User: How does an antibody grip a surface where charged and oily side chains sit side by side? The target is a minor tail protein from an unclassified Caudoviricetes phage.

Target sequence: MNYTQDSTDQYMRDILVEELTPDAADNALTALSTLTSLYPGVFPSNRTFVRPHHDPTASGPSGVRFVVYGDEGVLRSIYLPGTDLRNVAHAIEAVSLWASVWILDSAA

Starting antibody Fv: VH: EVQLVESGGGLVQPGGSLRLSCAASGFSIRNYDMHWVRQAPGKGLEWVAYIPIFANLTDYADSVKGRFTISADTSKNTAYLQMNSLRAEDTAVYYCAREYYSTDGVDNDGLGYWGQGTLVTVSS VL: DIQMTQSPSSLSASVGDRVTITCRASQDISSYLAWYQQKPGKAPKLLIYSASTLQSGVPSRFSGSGSGTDFTLTISSLQPEDFATYYCQQDYKTRLTFGQGTKVEIK

This is the structural model for those sequences.
Amino acid sequence: MNYTQDSTDQYMRDILVEELTPDAADNALTALSTLTSLYPGVFPSNRTFVRPHHDPTASGPSGVRFVVYGDEGVLRSIYLPGTDLRNVAHAIEAVSLWASVWILDSAA
Amino acid sequence: EVQLVESGGGLVQPGGSLRLSCAASGFSIRNYDMHWVRQAPGKGLEWVAYIPIFANLTDYADSVKGRFTISADTSKNTAYLQMNSLRAEDTAVYYCAREYYSTDGVDNDGLGYWGQGTLVTVSS
Amino acid sequence: DIQMTQSPSSLSASVGDRVTITCRASQDISSYLAWYQQKPGKAPKLLIYSASTLQSGVPSRFSGSGSGTDFTLTISSLQPEDFATYYCQQDYKTRLTFGQGTKVEIK
């Protein structure tokens, strides 16, 4: 399946709003865009995605998983609980903290 | 409840073709990477292929590349493995599997959900 | 591809024994290692992910350790239901690879 970044962003939003509130979905997508803009070498925009994730054993709102299909086939992913999606600043802070771990891991 | 059910296995001659199906329930396959893993009789596990819906990054084990094609139909919540030019060494039980995604923040979580498998026998 | 080598290929032990299985990766895979249990005629069951994290519902007698290239699965007190084959698997890369397996037989 071939697709552009714009159609991928729309597809991601469509599936996110099935599991999340519109505000949480928009905050997740803004966090994704911020991550790929700040750290494009680690999180290339055409290889970094956000998907909804629900753990039926966890209490609280549904969350998301950020996934990176990195260089040489290295796979990375981060779970963000729905509580971190309440506003965009919380979402960006959580993702940036996890990004710094991955950045340091890769540099070592 | 997450469930995966494989079907389509059977007896086939060398050089033949077979299409395996993996019907998923309890989750949407569009949100996950789906894998095929096979096990020859009396042998260990061998990864075969995976499909990430969001990325044009399907990949295959070298032993099957060019002969097998993984695909998915999200409207049917089903993944497929098209197997062409089958060889005797392709005889195996074929499992579909999905990642276990924990909420404890751990990156890669292994394959947490497996079907019961479908047997493919390639024999002349 | 990353090769995974398990040791031993098989072992026999008595109920109550401590059992240790090792797994070595051909390159540094950090802690991206999973352990599976498989009983005859059944699909594999995930026991441990991220080298040392027990999956929900797995008895506490199972533990995993290691990072980098050398990993260990330990069963602290072997039970009759632990008769099975155990596999390690790296998920550092999308092209997953498994160890060849270790068959645990109960005397």

Advisor: The site is mostly strands, flanked by helices and loops, with arginines, aromatic rings and exposed backbone. Covering polar groups strips away their water, a cost that new contacts must repay. All structures and binding effects here come from computation, not experiment. Numbering is sequential along each chain; antibody residues are marked heavy or light, and the rest are the target's. Each variant is compared with the parent, the best design so far.

User: Heavy P52 in CDR-H2 rests on Y69, and heavy N108 in CDR-H3 hydrogen-bonds to the L75 backbone. What is the predicted effect of heavy P52N with heavy N108M?

Advisor: Unfavourable: predicted binding suffers. The new asparagine hydrogen-bonds to Y69, while the methionine only packs against L75. Heavy D33 loses its packing on Y69, and light K93 its bond to the E72 backbone. Losing proline's rigidity or the bond to L75 could be responsible.

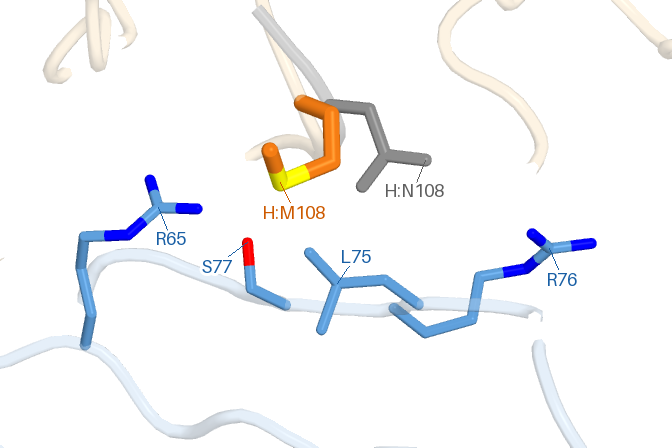
Heavy N108M near target R65, L75, R76 and S77, with the old side chain gray, the new one orange and target residues blue. The close-ups each come from a single predicted structure, whose polar contacts are dashed; some don't hold up in repeat predictions, and the text doesn't count them.

User: Heavy N56 in CDR-H2 has no steady contact; light K93 in CDR-L3 bonds to the E72 backbone and lies against G73 and V74. With heavy N56Y and light K93S, is predicted binding up, down or flat?

Advisor: Sharply down, with no reliable pose. Serine may be too short to replace lysine, or tyrosine may disturb its loop; the changes cannot be separated.

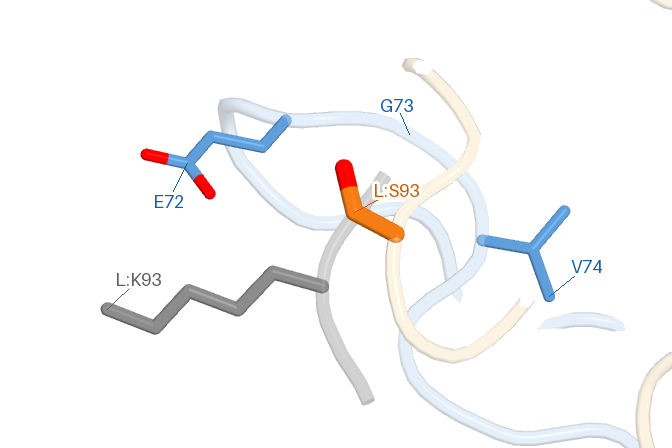
Light K93S beside target E72, G73 and V74.

User: Heavy S102 in CDR-H3 bonds to R65 through its backbone. Is heavy S102D predicted to bind better?

Advisor: No, predicted far worse. The backbone bond survives, and heavy E99 gains a salt bridge to R51, so the contacts don't explain it. Possibly an already acidic loop tolerates another charge poorly.

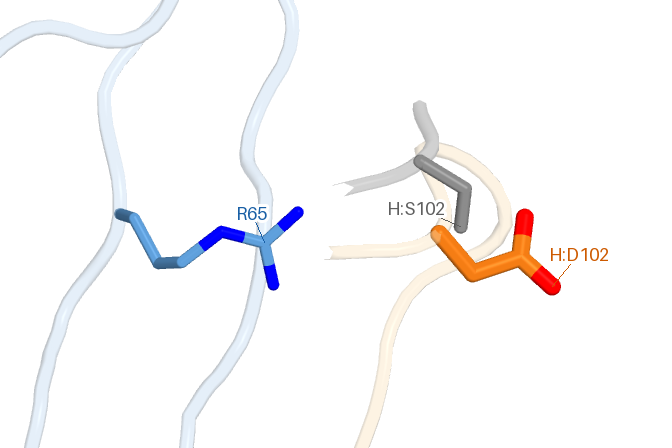
Heavy S102D beside target R65.

User: Heavy F54 in CDR-H2 nestles against Y11, M12, I15, F49 and R51. Light Y92 in CDR-L3 touches V74 and pairs backbones with L75. How do heavy F54D and light Y92L together affect predicted binding?

Advisor: Favourably: it improves, and this becomes the parent. The aspartate touches only F49, and the leucine keeps just the backbone bond. The pose shifts: heavy R30's backbone and heavy N31's side chain now bond to R51, which loses its links to heavy D33 and heavy N31's backbone. Removing a bulky ring may let the antibody settle differently, though neither change can yet take the credit.

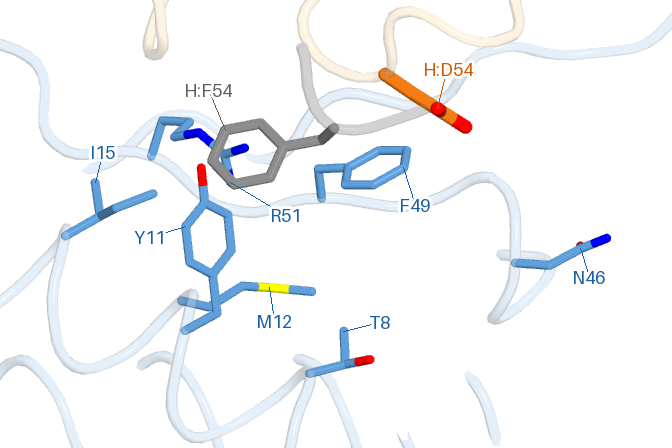
Heavy F54D near target Y11, M12, I15, F49 and R51.

User: Light K93 now touches V74 and holds E72 by a salt bridge and a backbone bond. Up, down or flat for light K93R?

Advisor: Flat, as predicted binding goes. Arginine keeps those contacts and also packs on E72, suggesting that either long, positive side chain serves. Lysine stays.

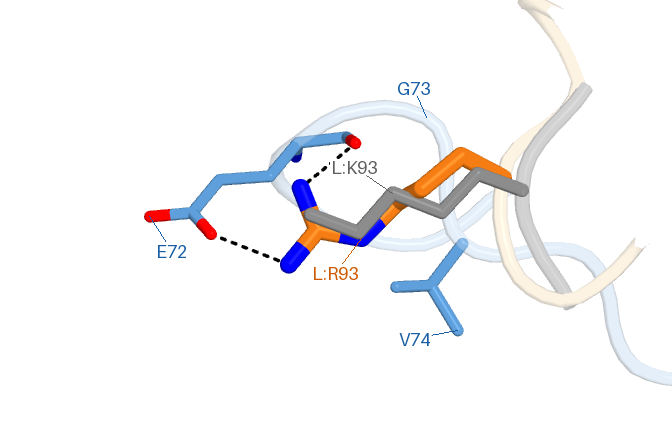
Light K93R beside target E72, G73 and V74.

User: Heavy Y101 in CDR-H3 lies against H53 and R65 and hydrogen-bonds to both. Is heavy Y101I predicted to be the better binder?

Advisor: No, predicted comparable, so tyrosine stays. Isoleucine keeps the packing without the bonds, while heavy E99 gains a salt bridge to R65. Nonpolar bulk may be what matters here.

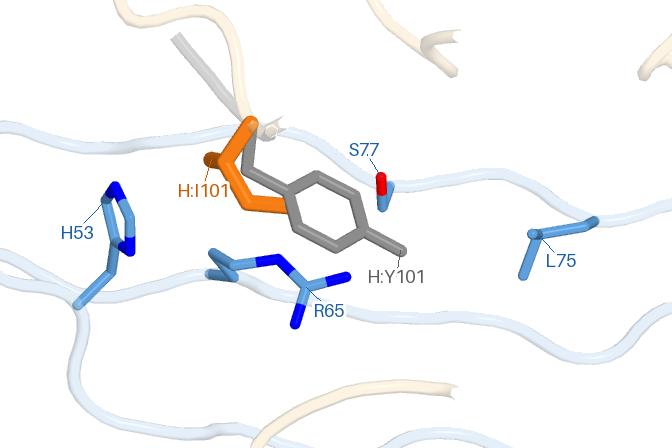
Heavy Y101I near target H53, R65, L75 and S77.

User: Heavy D33 in CDR-H1 packs against Y69 and hydrogen-bonds to it. Characterise the predicted effect of heavy D33N.

Advisor: Unfavourable: predicted binding weakens. Asparagine keeps both contacts, but light K93 loses its bond to the E72 backbone and light T94 its packing on L75. The negative charge may help on this arginine-rich face, even without a steady salt bridge.

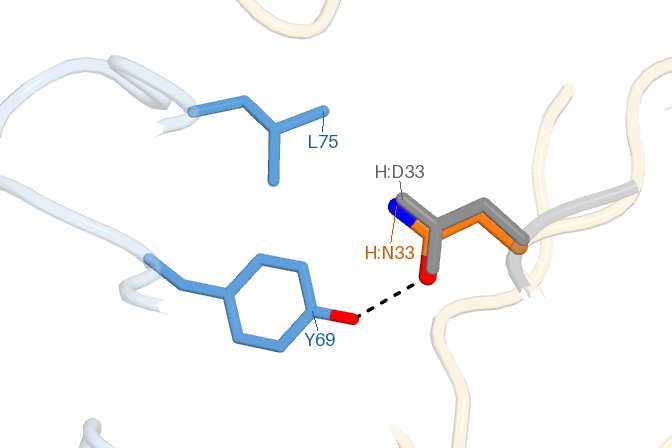
Heavy D33N near target Y69 and L75.

User: Heavy R30 in CDR-H1 rests on I15, forms a salt bridge with E18 and bonds to R51 through its backbone. Which way does heavy R30D move predicted binding?

Advisor: Far down, and no trustworthy pose emerges. Aspartate probably repels E18 and is too short to cover I15.

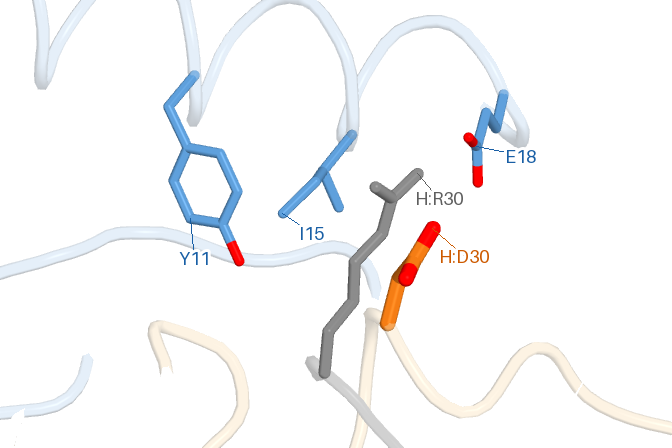
Heavy R30D near target Y11, I15 and E18.

User: Heavy D54 touches only F49. Is heavy D54E predicted to bind better?

Advisor: No, predicted about the same, so aspartate stays. Glutamate also touches F49, and its extra length apparently adds little.

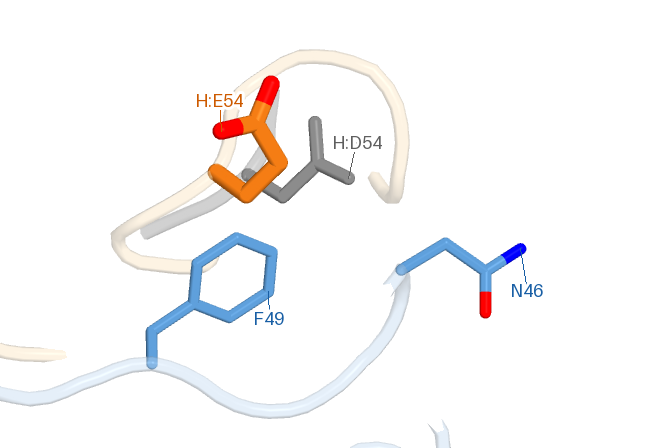
Heavy D54E near target N46 and F49.

User: Heavy D54 still rests on F49, and heavy Y100 in CDR-H3 grazes H53 and D55. What is predicted for heavy D54F with heavy Y100F?

Advisor: Binding is expected to suffer. Heavy F100 has no steady contact, while heavy F54 regains Y11, M12, I15 and R51. The pose shifts, and the starting bonds to R51 return. The restored ring may enforce a less favourable seating despite touching more.

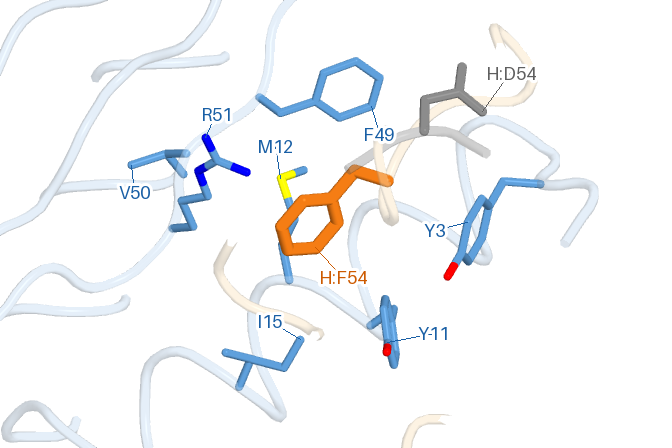
Heavy D54F near target Y11, M12, I15, F49 and R51.

User: And heavy Y100F alone, at that glancing contact with H53 and D55: up, down or flat?

Advisor: Flat in the prediction, and not kept. Phenylalanine just brushes H53, so the hydroxyl seems dispensable. This points to heavy D54F as the cause of the preceding loss, and suggests heavy F54D contributes to the earlier gain.

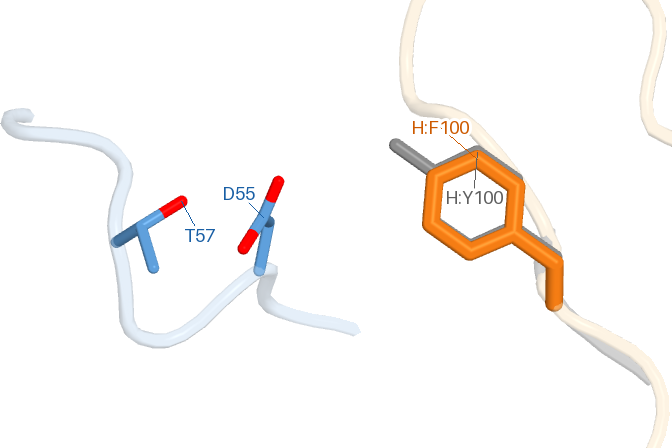
Heavy Y100F near target D55 and T57.

User: Heavy Y101 packs on and bonds to H53 and R65. Is heavy Y101D predicted to be the better binder?

Advisor: No, predicted much worse. Aspartate bonds to H53 and forms a salt bridge with R65, but the pose shifts, and heavy R30 and heavy N31 lose their bonds to R51. Since isoleucine is tolerated, the likely trouble is burying a charge where nonpolar bulk fits.

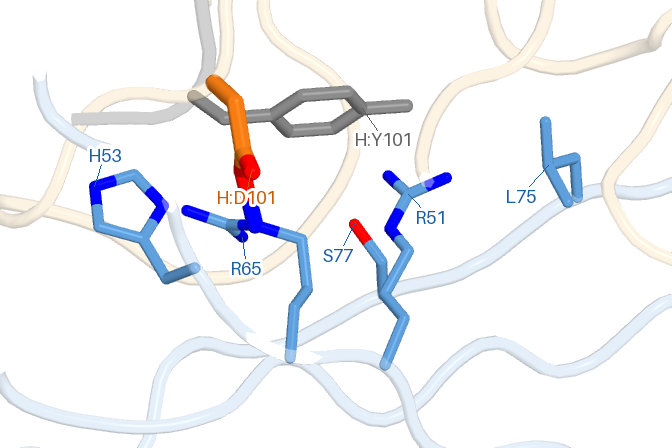
Heavy Y101D near target R51, H53 and R65.

User: Heavy Y50 in CDR-H2 only skims Y69. Characterise the predicted effect of heavy Y50N.

Advisor: Neutral: predicted binding is essentially unaltered, and the parent stands. Asparagine makes no steady contact, so the tyrosine probably contributes little.

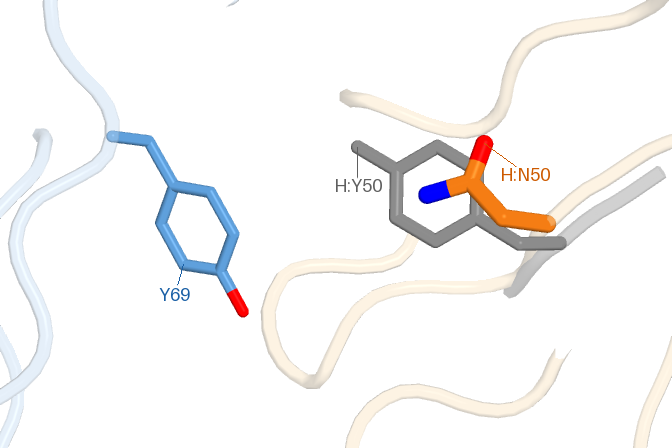
Heavy Y50N near target Y69.

User: Heavy Y100 lightly touches H53 and D55. Up, down or flat for heavy Y100I?

Advisor: Predicted flat, so tyrosine stays. Isoleucine merely grazes H53; this peripheral position seems not to need a ring.

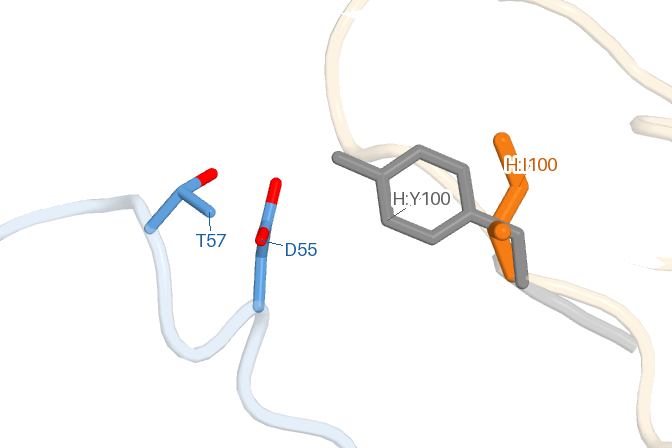
Heavy Y100I near target D55 and T57.

User: Heavy Y50 has that faint contact with Y69. Is heavy Y50W predicted to bind better?

Advisor: Yes, predicted better, and it becomes the parent. Tryptophan packs against Y69, as does heavy I53, although light L92 loses its backbone bond to L75. The larger ring probably spans a gap that tyrosine and asparagine leave open.

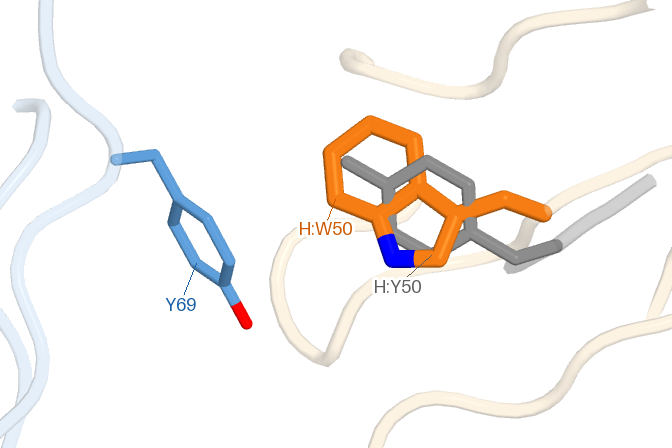
Heavy Y50W beside target Y69.

User: Which design is best overall?

Advisor: The one carrying heavy F54D, heavy Y50W and light Y92L. It is predicted to bind far better than the start, with a confidently modelled interface.

Its sequence: VH: EVQLVESGGGLVQPGGSLRLSCAASGFSIRNYDMHWVRQAPGKGLEWVAWIPIDANLTDYADSVKGRFTISADTSKNTAYLQMNSLRAEDTAVYYCAREYYSTDGVDNDGLGYWGQGTLVTVSS VL: DIQMTQSPSSLSASVGDRVTITCRASQDISSYLAWYQQKPGKAPKLLIYSASTLQSGVPSRFSGSGSGTDFTLTISSLQPEDFATYYCQQDLKTRLTFGQGTKVEIK

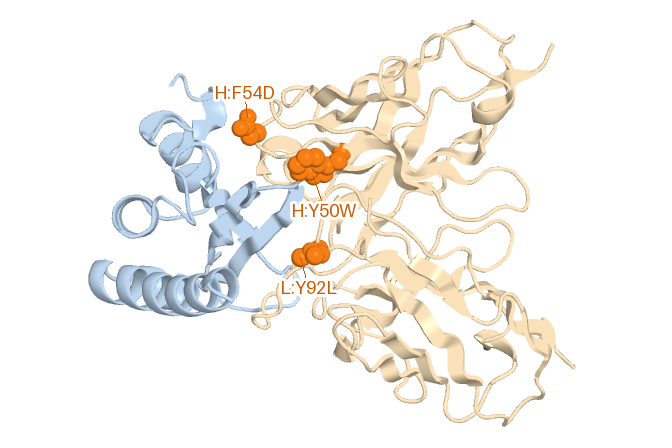
The final complex, with the target pale blue, the antibody pale orange and side chains that differ from the start as orange spheres.

User: What does this target want from a binder?

Advisor: The predictions favour surrounding Y69, with a large ring at heavy W50, an acid at heavy D33 and packing from heavy P52, I53 and L57. They favour long, positive side chains facing the target's acids: heavy R30 at E18, and lysine or arginine at light 93 for E72. Heavy 101 suits tyrosine or isoleucine against H53 and R65, and heavy 54 suits either acid beside F49. Heavy N108 and light T94 hold the backbone at L75 and G73, though neither is tested alone, while heavy 100 accepts each hydrophobic residue tried.

The predictions disfavour aspartate at heavy 30, 101 or 102, asparagine at heavy 33 and, probably, phenylalanine at heavy 54. An extra salt bridge or a wider contact patch is not enough in these models, especially when it changes how the antibody sits around R51.